# Design review: a minibinder for bacterial 3-hydroxybutyryl-CoA dehydratase

The binder covers a mixed surface on bacterial 3-hydroxybutyryl-CoA dehydratase: two proline-containing loops, a hydrophobic helical patch, and strands with basic residues on and beside them. It is a 74-residue minibinder with three helices and an N-terminal loop. The structures and the effects of all mutations are computed, not measured.

Target sequence: MAPADALASNLANLSSKTGAEVHLSDWLTITQEMVDDFARATRDLQWIHVDAKRAAAESPYKGTIAHGYFTLSLYPYLRGLVDASKPLFPGVKNIINYGINKLRFPNAVPVGSRIRARCRLLAVAEVKNSIELTEEYTVEIDGQSRPACVAECVMRLYF

Starting binder: SYYDIDDLDLNNPADQGYYMFYMFMQGNTEGVKEFAKNIPKLRGKSLREIMEYALRKIDEADAAEEAAERRRRR

Each mutant is built on the best design so far. Target residues are labelled as such, and all others belong to the binder.

## Around the target's Pro60 loop

Phe24Leu/Arg48Gln changes two helices. Phe24, in helix 1, rests against target Ile48, Pro60 and Tyr61, while Arg48, in helix 3, hydrogen-bonds to the backbone of target Ala56, Ala57 and Ser59. This mutant is predicted to underperform the starting design by a wide margin. It has no reliable placement on the target. Losing either the aromatic ring or arginine's hydrogen-bond donors could be responsible.

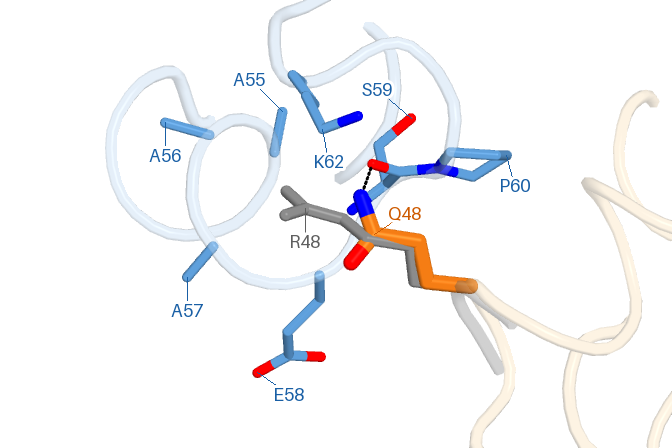
Arg48Gln beside target Ala56, Ala57, Ser59 and Lys62, with the old side chain gray, the new one orange and target residues blue. Dashes in these pictures mark polar contacts in a single prediction; only those that persist from model to model count as bonds in the text.

Gln26Ser shortens a helix 1 residue that only grazes target Gln46. The binder ends up with about the same predicted binding, and the mutation is set aside. Ser26 makes a backbone hydrogen bond with target Gln46, which apparently adds little.

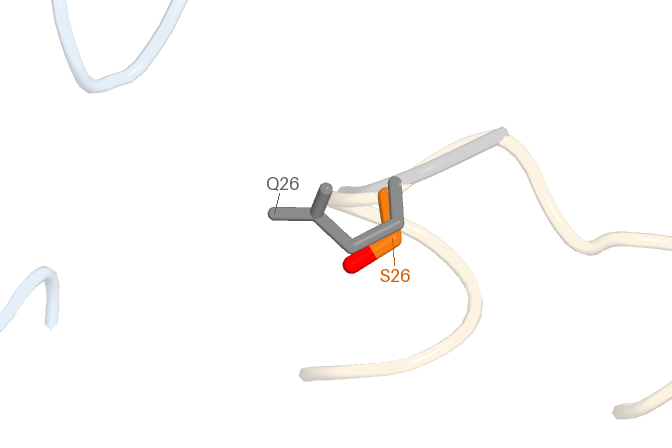
Gln26Ser, with no target residue near enough to be drawn.

Leu55Met replaces a helix 3 leucine lying against target Pro60 and Tyr61. If you make this mutation, predicted binding goes down. Methionine keeps both partners, but Glu52 loses contact with target Pro60. The longer, more flexible side chain may fit this loop less neatly.

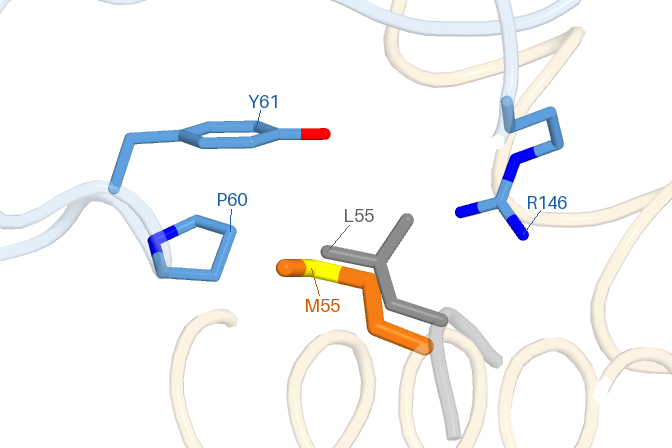
Leu55Met with target Pro60, Tyr61 and Arg146.

Leu55Ile puts an isomer of leucine at the same site. The call on predicted binding is neutral, so leucine stays. Isoleucine also meets target Pro60 and Tyr61, suggesting that either compact, branched side chain serves.

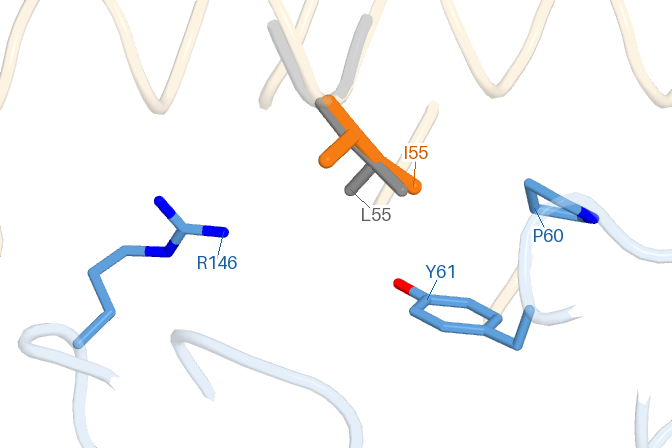
Leu55Ile with target Pro60, Tyr61 and Arg146.

Phe24Met/Glu52Asn alters two residues that touch target Pro60, from helices 1 and 3 respectively. The mutant is predicted to bind far less well than the starting design. No dependable bound arrangement emerges. Removal of the ring at position 24 is again a suspect, though neither mutation is tested alone.

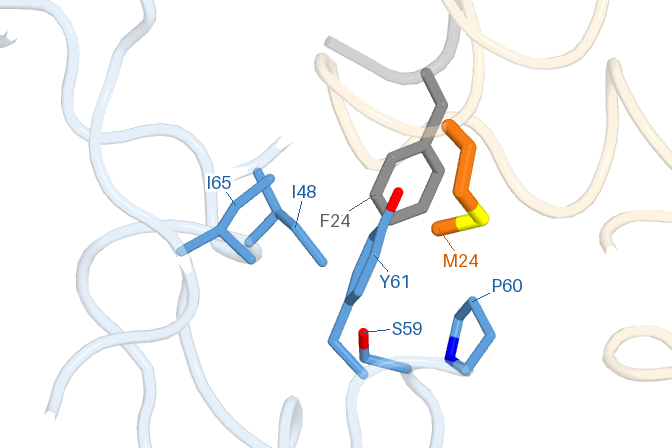
Phe24Met among target Ile48, Pro60, Tyr61 and Ile65.

## The target's strands and neighboring loops

Tyr3Phe/Tyr22Gln/Gln26Ser spans the N-terminal loop and helix 1. Tyr3 contacts target Lys102, Arg104 and Val150, Tyr22 skims target residues 104 to 106, and Gln26 grazes target Gln46. The binder ends up binding better in the prediction, and all three mutations carry forward.

Phe3 retains a backbone hydrogen bond to target Arg104, Gln22 gains a hydrogen bond to the backbone of target Phe105, and Tyr2 shifts onto target Lys102, Arg104 and Ala151. Since Gln26Ser alone is neutral, the new Gln22 bond or the rearranged loop probably matters more.

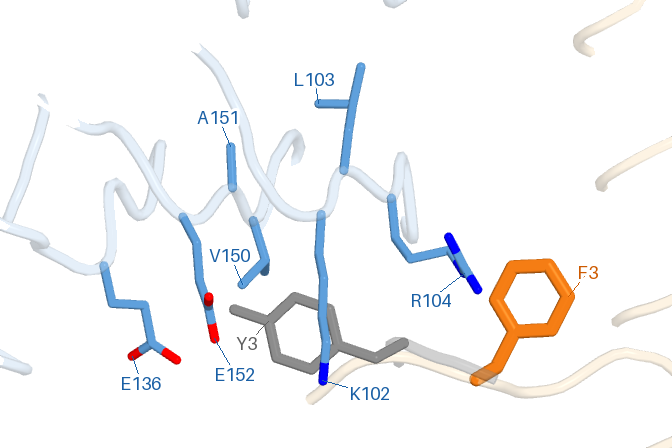
Tyr3Phe beside target Lys102, Arg104 and Val150.

Met51Tyr enlarges a helix 3 residue seated on target Pro60. With this change, predicted binding drops sharply. The binder cannot be placed with confidence, perhaps because a rigid ring does not fit where methionine can bend.

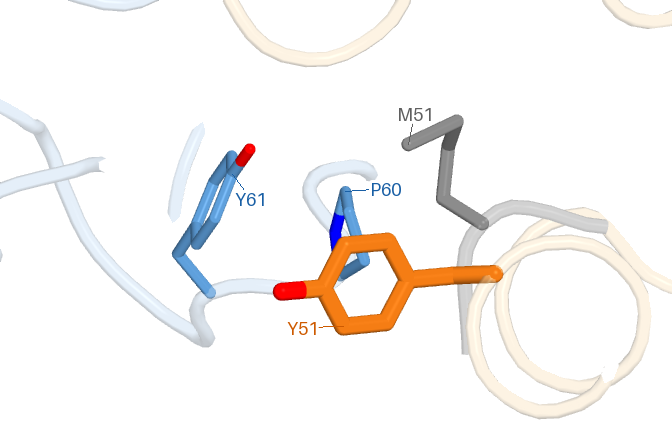
Met51Tyr with target Pro60 and Tyr61.

Arg48His/Glu52Asp/Asp59Ser alters the polar contacts of helix 3. Arg48 bonds to the target backbone, while Glu52 and Asp59 form salt bridges with target Lys62 and Arg146, respectively. The predicted effect is strongly unfavorable. There is no trustworthy complex to inspect, but the shorter side chains may fail to reach their partners.

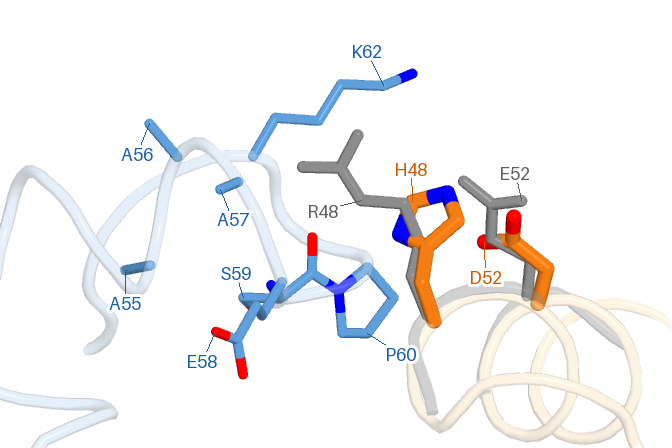
Arg48His and Glu52Asp near target Ala56, Ala57, Ser59, Pro60 and Lys62.

Tyr18Leu/Glu66Gln replaces a helix 1 ring on target Pro106 and a helix 3 residue with no stable partner. The mutant is predicted to match the best design so far and is not kept. Leu18 loses steady contact, while Gln66 hydrogen-bonds to target Ser145 and Asp62 settles against target Arg146. The loss and gains may cancel.

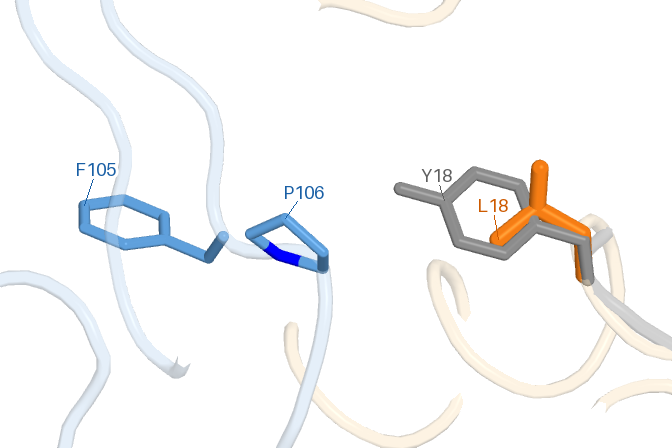
Tyr18Leu with target Phe105 and Pro106.

Tyr18Phe/Phe24Tyr removes a hydroxyl from the ring on target Pro106 and adds one to the ring among target Ile48, Pro60 and Tyr61. The binder ends up with better predicted binding, and both mutations are kept. Phe18 holds its contact. Tyr24 keeps its partners, reaches target Ile65 and hydrogen-bonds to target Ser59. Adding a polar bond without sacrificing ring packing is a plausible explanation, although Phe18 may contribute too.

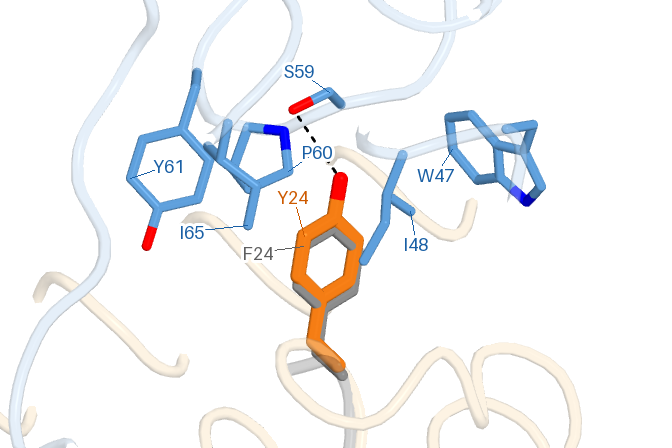
Phe24Tyr among target Ile48, Ser59, Pro60, Tyr61 and Ile65.

## The binder's N-terminus and the target's Pro106 loop

Phe3Tyr/Gly27Leu/Glu66Lys changes the ring on target Arg104, a loop glycine close to target Gln46 and Ile48, and a glutamate brushing target Ser145. If you make these mutations, predicted binding falls steeply. Tyr3 now lies against target Pro106 and Arg146, Leu27 meets target Gln46, and Lys66 meets target Ser145, but Thr29 leaves target Trp47. Replacing glycine may distort its loop, and lysine may be unwelcome near target Arg146.

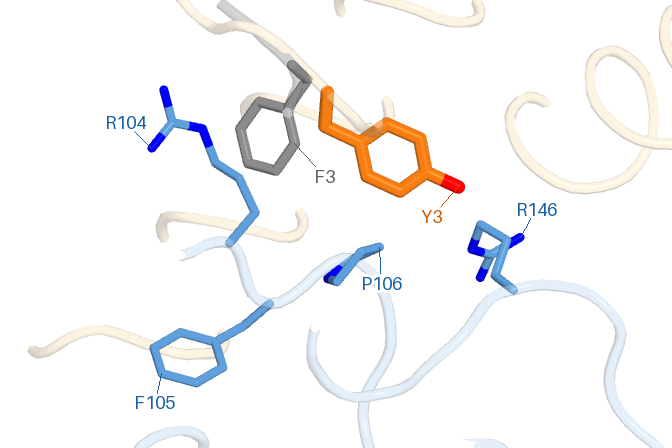
Phe3Tyr with target Arg104, Pro106 and Arg146.

Phe21Tyr/Glu52Asn modifies a helix 1 ring covering target Pro106, Asn107 and Ala108, along with the glutamate on target Pro60. The computed verdict is unfavorable. Tyr21 hydrogen-bonds to the backbone of target Phe105, Asn107 and Ala108, yet Asn52 scarcely reaches target Pro60 and Tyr2 loses strand contacts. The new bonds may not repay those losses and the cost of burying a hydroxyl.

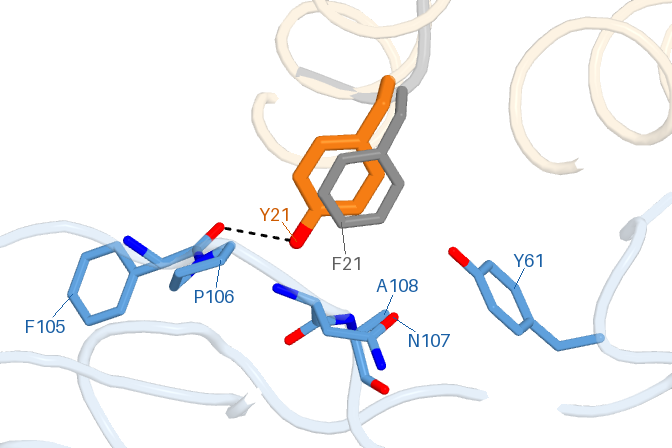
Phe21Tyr beside target Phe105, Pro106, Asn107 and Ala108.

Tyr2Ile/Ser26Tyr/Leu55Met involves three separate patches. Tyr2 lies across the target strands and bonds to the backbone of target Glu152, Ser26 grazes target Gln46, and Leu55 contacts target Pro60 and Tyr61. The mutant is predicted to fall far short of the best design so far. Ile2 retains some packing but has no hydroxyl for that bond, Tyr26 reaches target Tyr69, and Phe18 leaves target Pro106. Leu55Met is unfavorable alone, so it probably shares the blame.

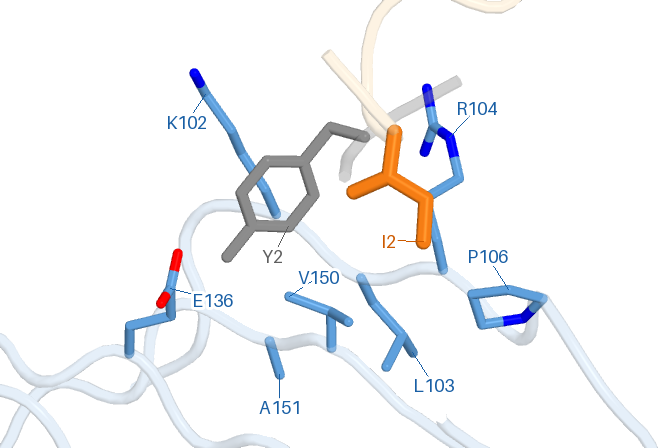
Tyr2Ile with target Lys102, Arg104, Pro106 and Val150.

Phe21Leu puts a smaller aliphatic side chain in place of the ring on target Pro106, Asn107 and Ala108. The binder ends up with stronger predicted binding and becomes the best design so far. Leu21 itself touches the target only lightly. Phe3, Phe18 and Met25 gain contacts with target Pro106, Arg146 and Asn107, respectively, while Asp59 loses its salt bridge. Less bulk here may let the surrounding residues settle closer.

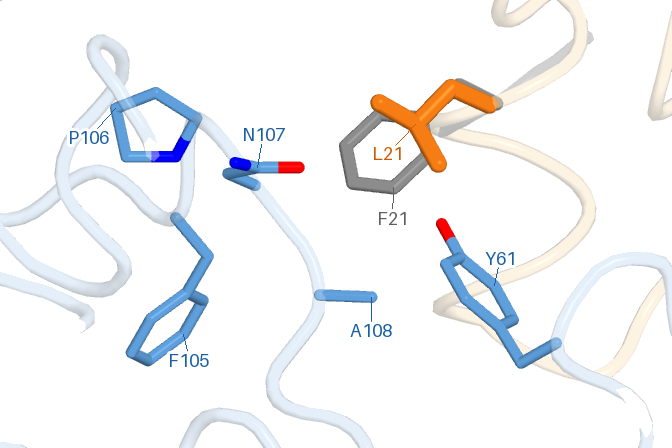
Phe21Leu near target Tyr61, Pro106, Asn107 and Ala108.

Phe3Gln/Leu55Met replaces the ring now on target Arg104 and Pro106 and the leucine on target Pro60 and Tyr61. With both changes, predicted binding goes down a long way. Met55 keeps its partners, but Gln3 makes no lasting contact and Phe18 leaves target Arg146. Losing the ring likely compounds the methionine penalty.

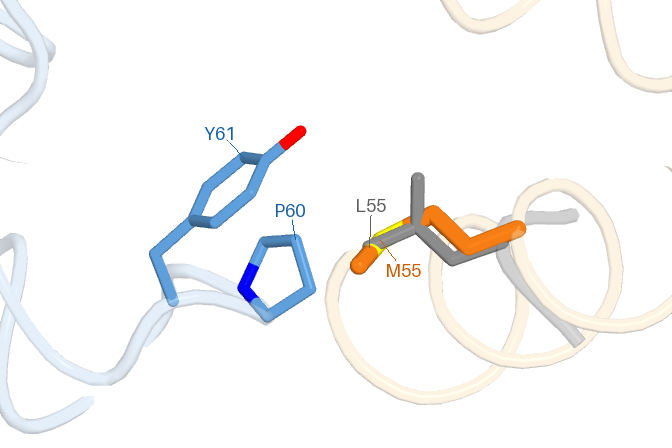
Leu55Met with target Pro60 and Tyr61.

## The target's Trp47 patch and Arg146

Tyr24Trp/Ile58Leu enlarges the ring bonded to target Ser59 and reshapes a helix 3 residue resting on target Arg146. The call on predicted binding is unfavorable. Trp24 reaches target Trp47 but gives up the hydrogen bond and its contacts with target Tyr61 and Ile65, while Leu58 only brushes target Arg146. A poorer fit at either site could explain the result.

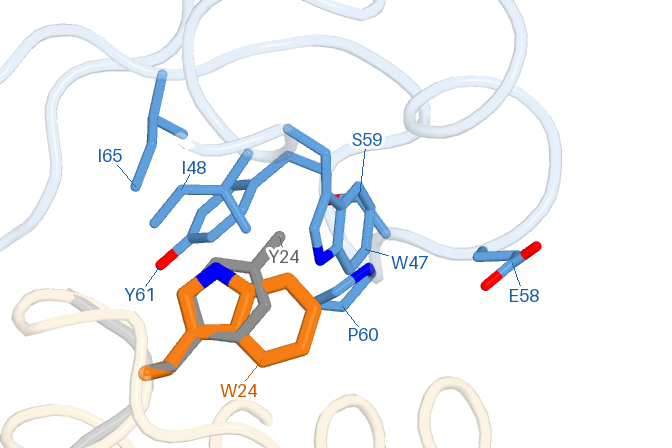
Tyr24Trp among target Trp47, Ile48, Ser59, Pro60 and Tyr61.

Ser1Asp/Tyr2Val/Thr29Leu changes a terminal serine that skims the target, the tyrosine bonded to the backbone of target Ala151 and Glu152, and a helix 2 threonine on target Trp47. The mutant is predicted to underperform the best design so far. Asp1 gains a backbone hydrogen bond with target Glu136 and Leu29 adds target Ile48, but Val2 retains only target Lys102 and Arg104. The loss of tyrosine's reach probably outweighs the gains.

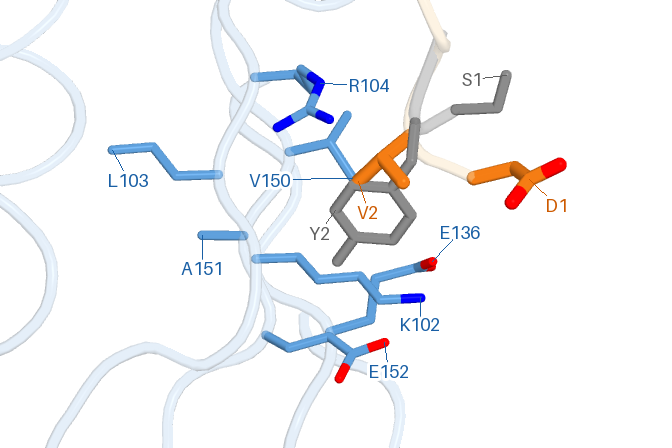
Ser1Asp and Tyr2Val beside target Lys102, Arg104, Glu136, Ala151 and Glu152.

Met25Thr/Leu47Tyr replaces a helix 1 methionine against target Phe105, Asn107 and Ala108, and a helix 3 leucine on target Trp47. The binder ends up with weaker predicted binding. Thr25 makes only glancing contacts, and although Tyr47 stays on target Trp47, Thr29 loses its hold there. Threonine may be too short, or tyrosine may crowd the patch.

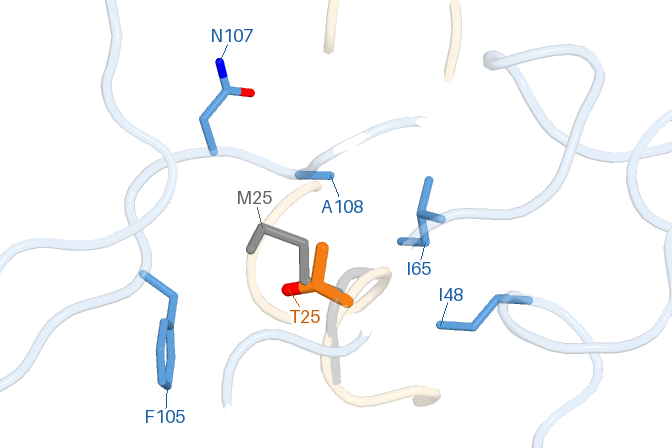
Met25Thr with target Ile48, Ile65, Phe105, Asn107 and Ala108.

Asp62Gln neutralizes a helix 3 residue that forms a salt bridge with target Arg146. If you make this mutation, predicted binding stays about level, so aspartate is retained. Gln62 hydrogen-bonds to the same arginine, which appears to be an adequate substitute.

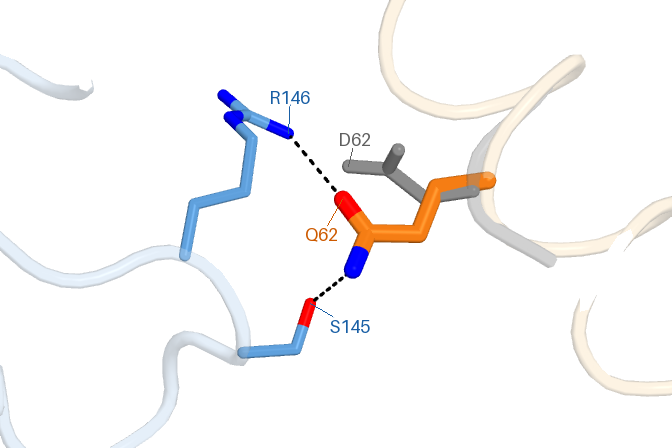
Asp62Gln with target Ser145 and Arg146.

## The whole interface

The best design overall carries Tyr3Phe/Tyr18Phe/Phe21Leu/Tyr22Gln/Phe24Tyr/Gln26Ser and is predicted to bind far better than the start, with a confidently modelled interface.

Final binder: SYFDIDDLDLNNPADQGFYMLQMYMSGNTEGVKEFAKNIPKLRGKSLREIMEYALRKIDEADAAEEAAERRRRR

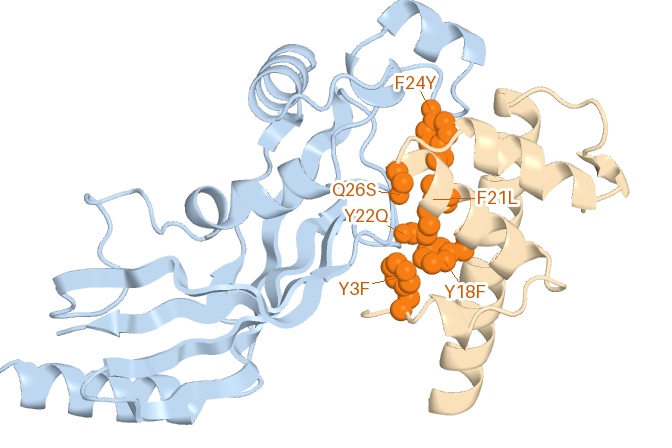
The final complex, with the target pale blue, the binder pale orange and side chains that differ from the start as orange spheres.

Around target Pro60, the predictions favor close hydrophobic packing supported by hydrogen bonds. That means tyrosine at binder position 24, arginine at 48 to reach the target backbone, methionine at 51, and leucine or isoleucine at 55. Thr29 and Leu47 cover nearby target Trp47.

Along the target's strands and Pro106 loop, they favor the aromatic residues Tyr2, Phe3 and Phe18, a hydrogen-bonding Gln22, a long hydrophobic Met25, and leucine in preference to a ring at 21. Target Arg146 takes packing from Ile58 and accepts either aspartate or glutamine at 62, so a salt bridge there seems optional.

The clearest substitutions to avoid are tyrosine at 51 and methionine at 55, each predicted to be harmful alone. Evidence from combined mutations is less certain, but it argues against removing the rings at 2, 3 or 24, enlarging 24 to tryptophan, or shortening Met25, Arg48 or Glu52.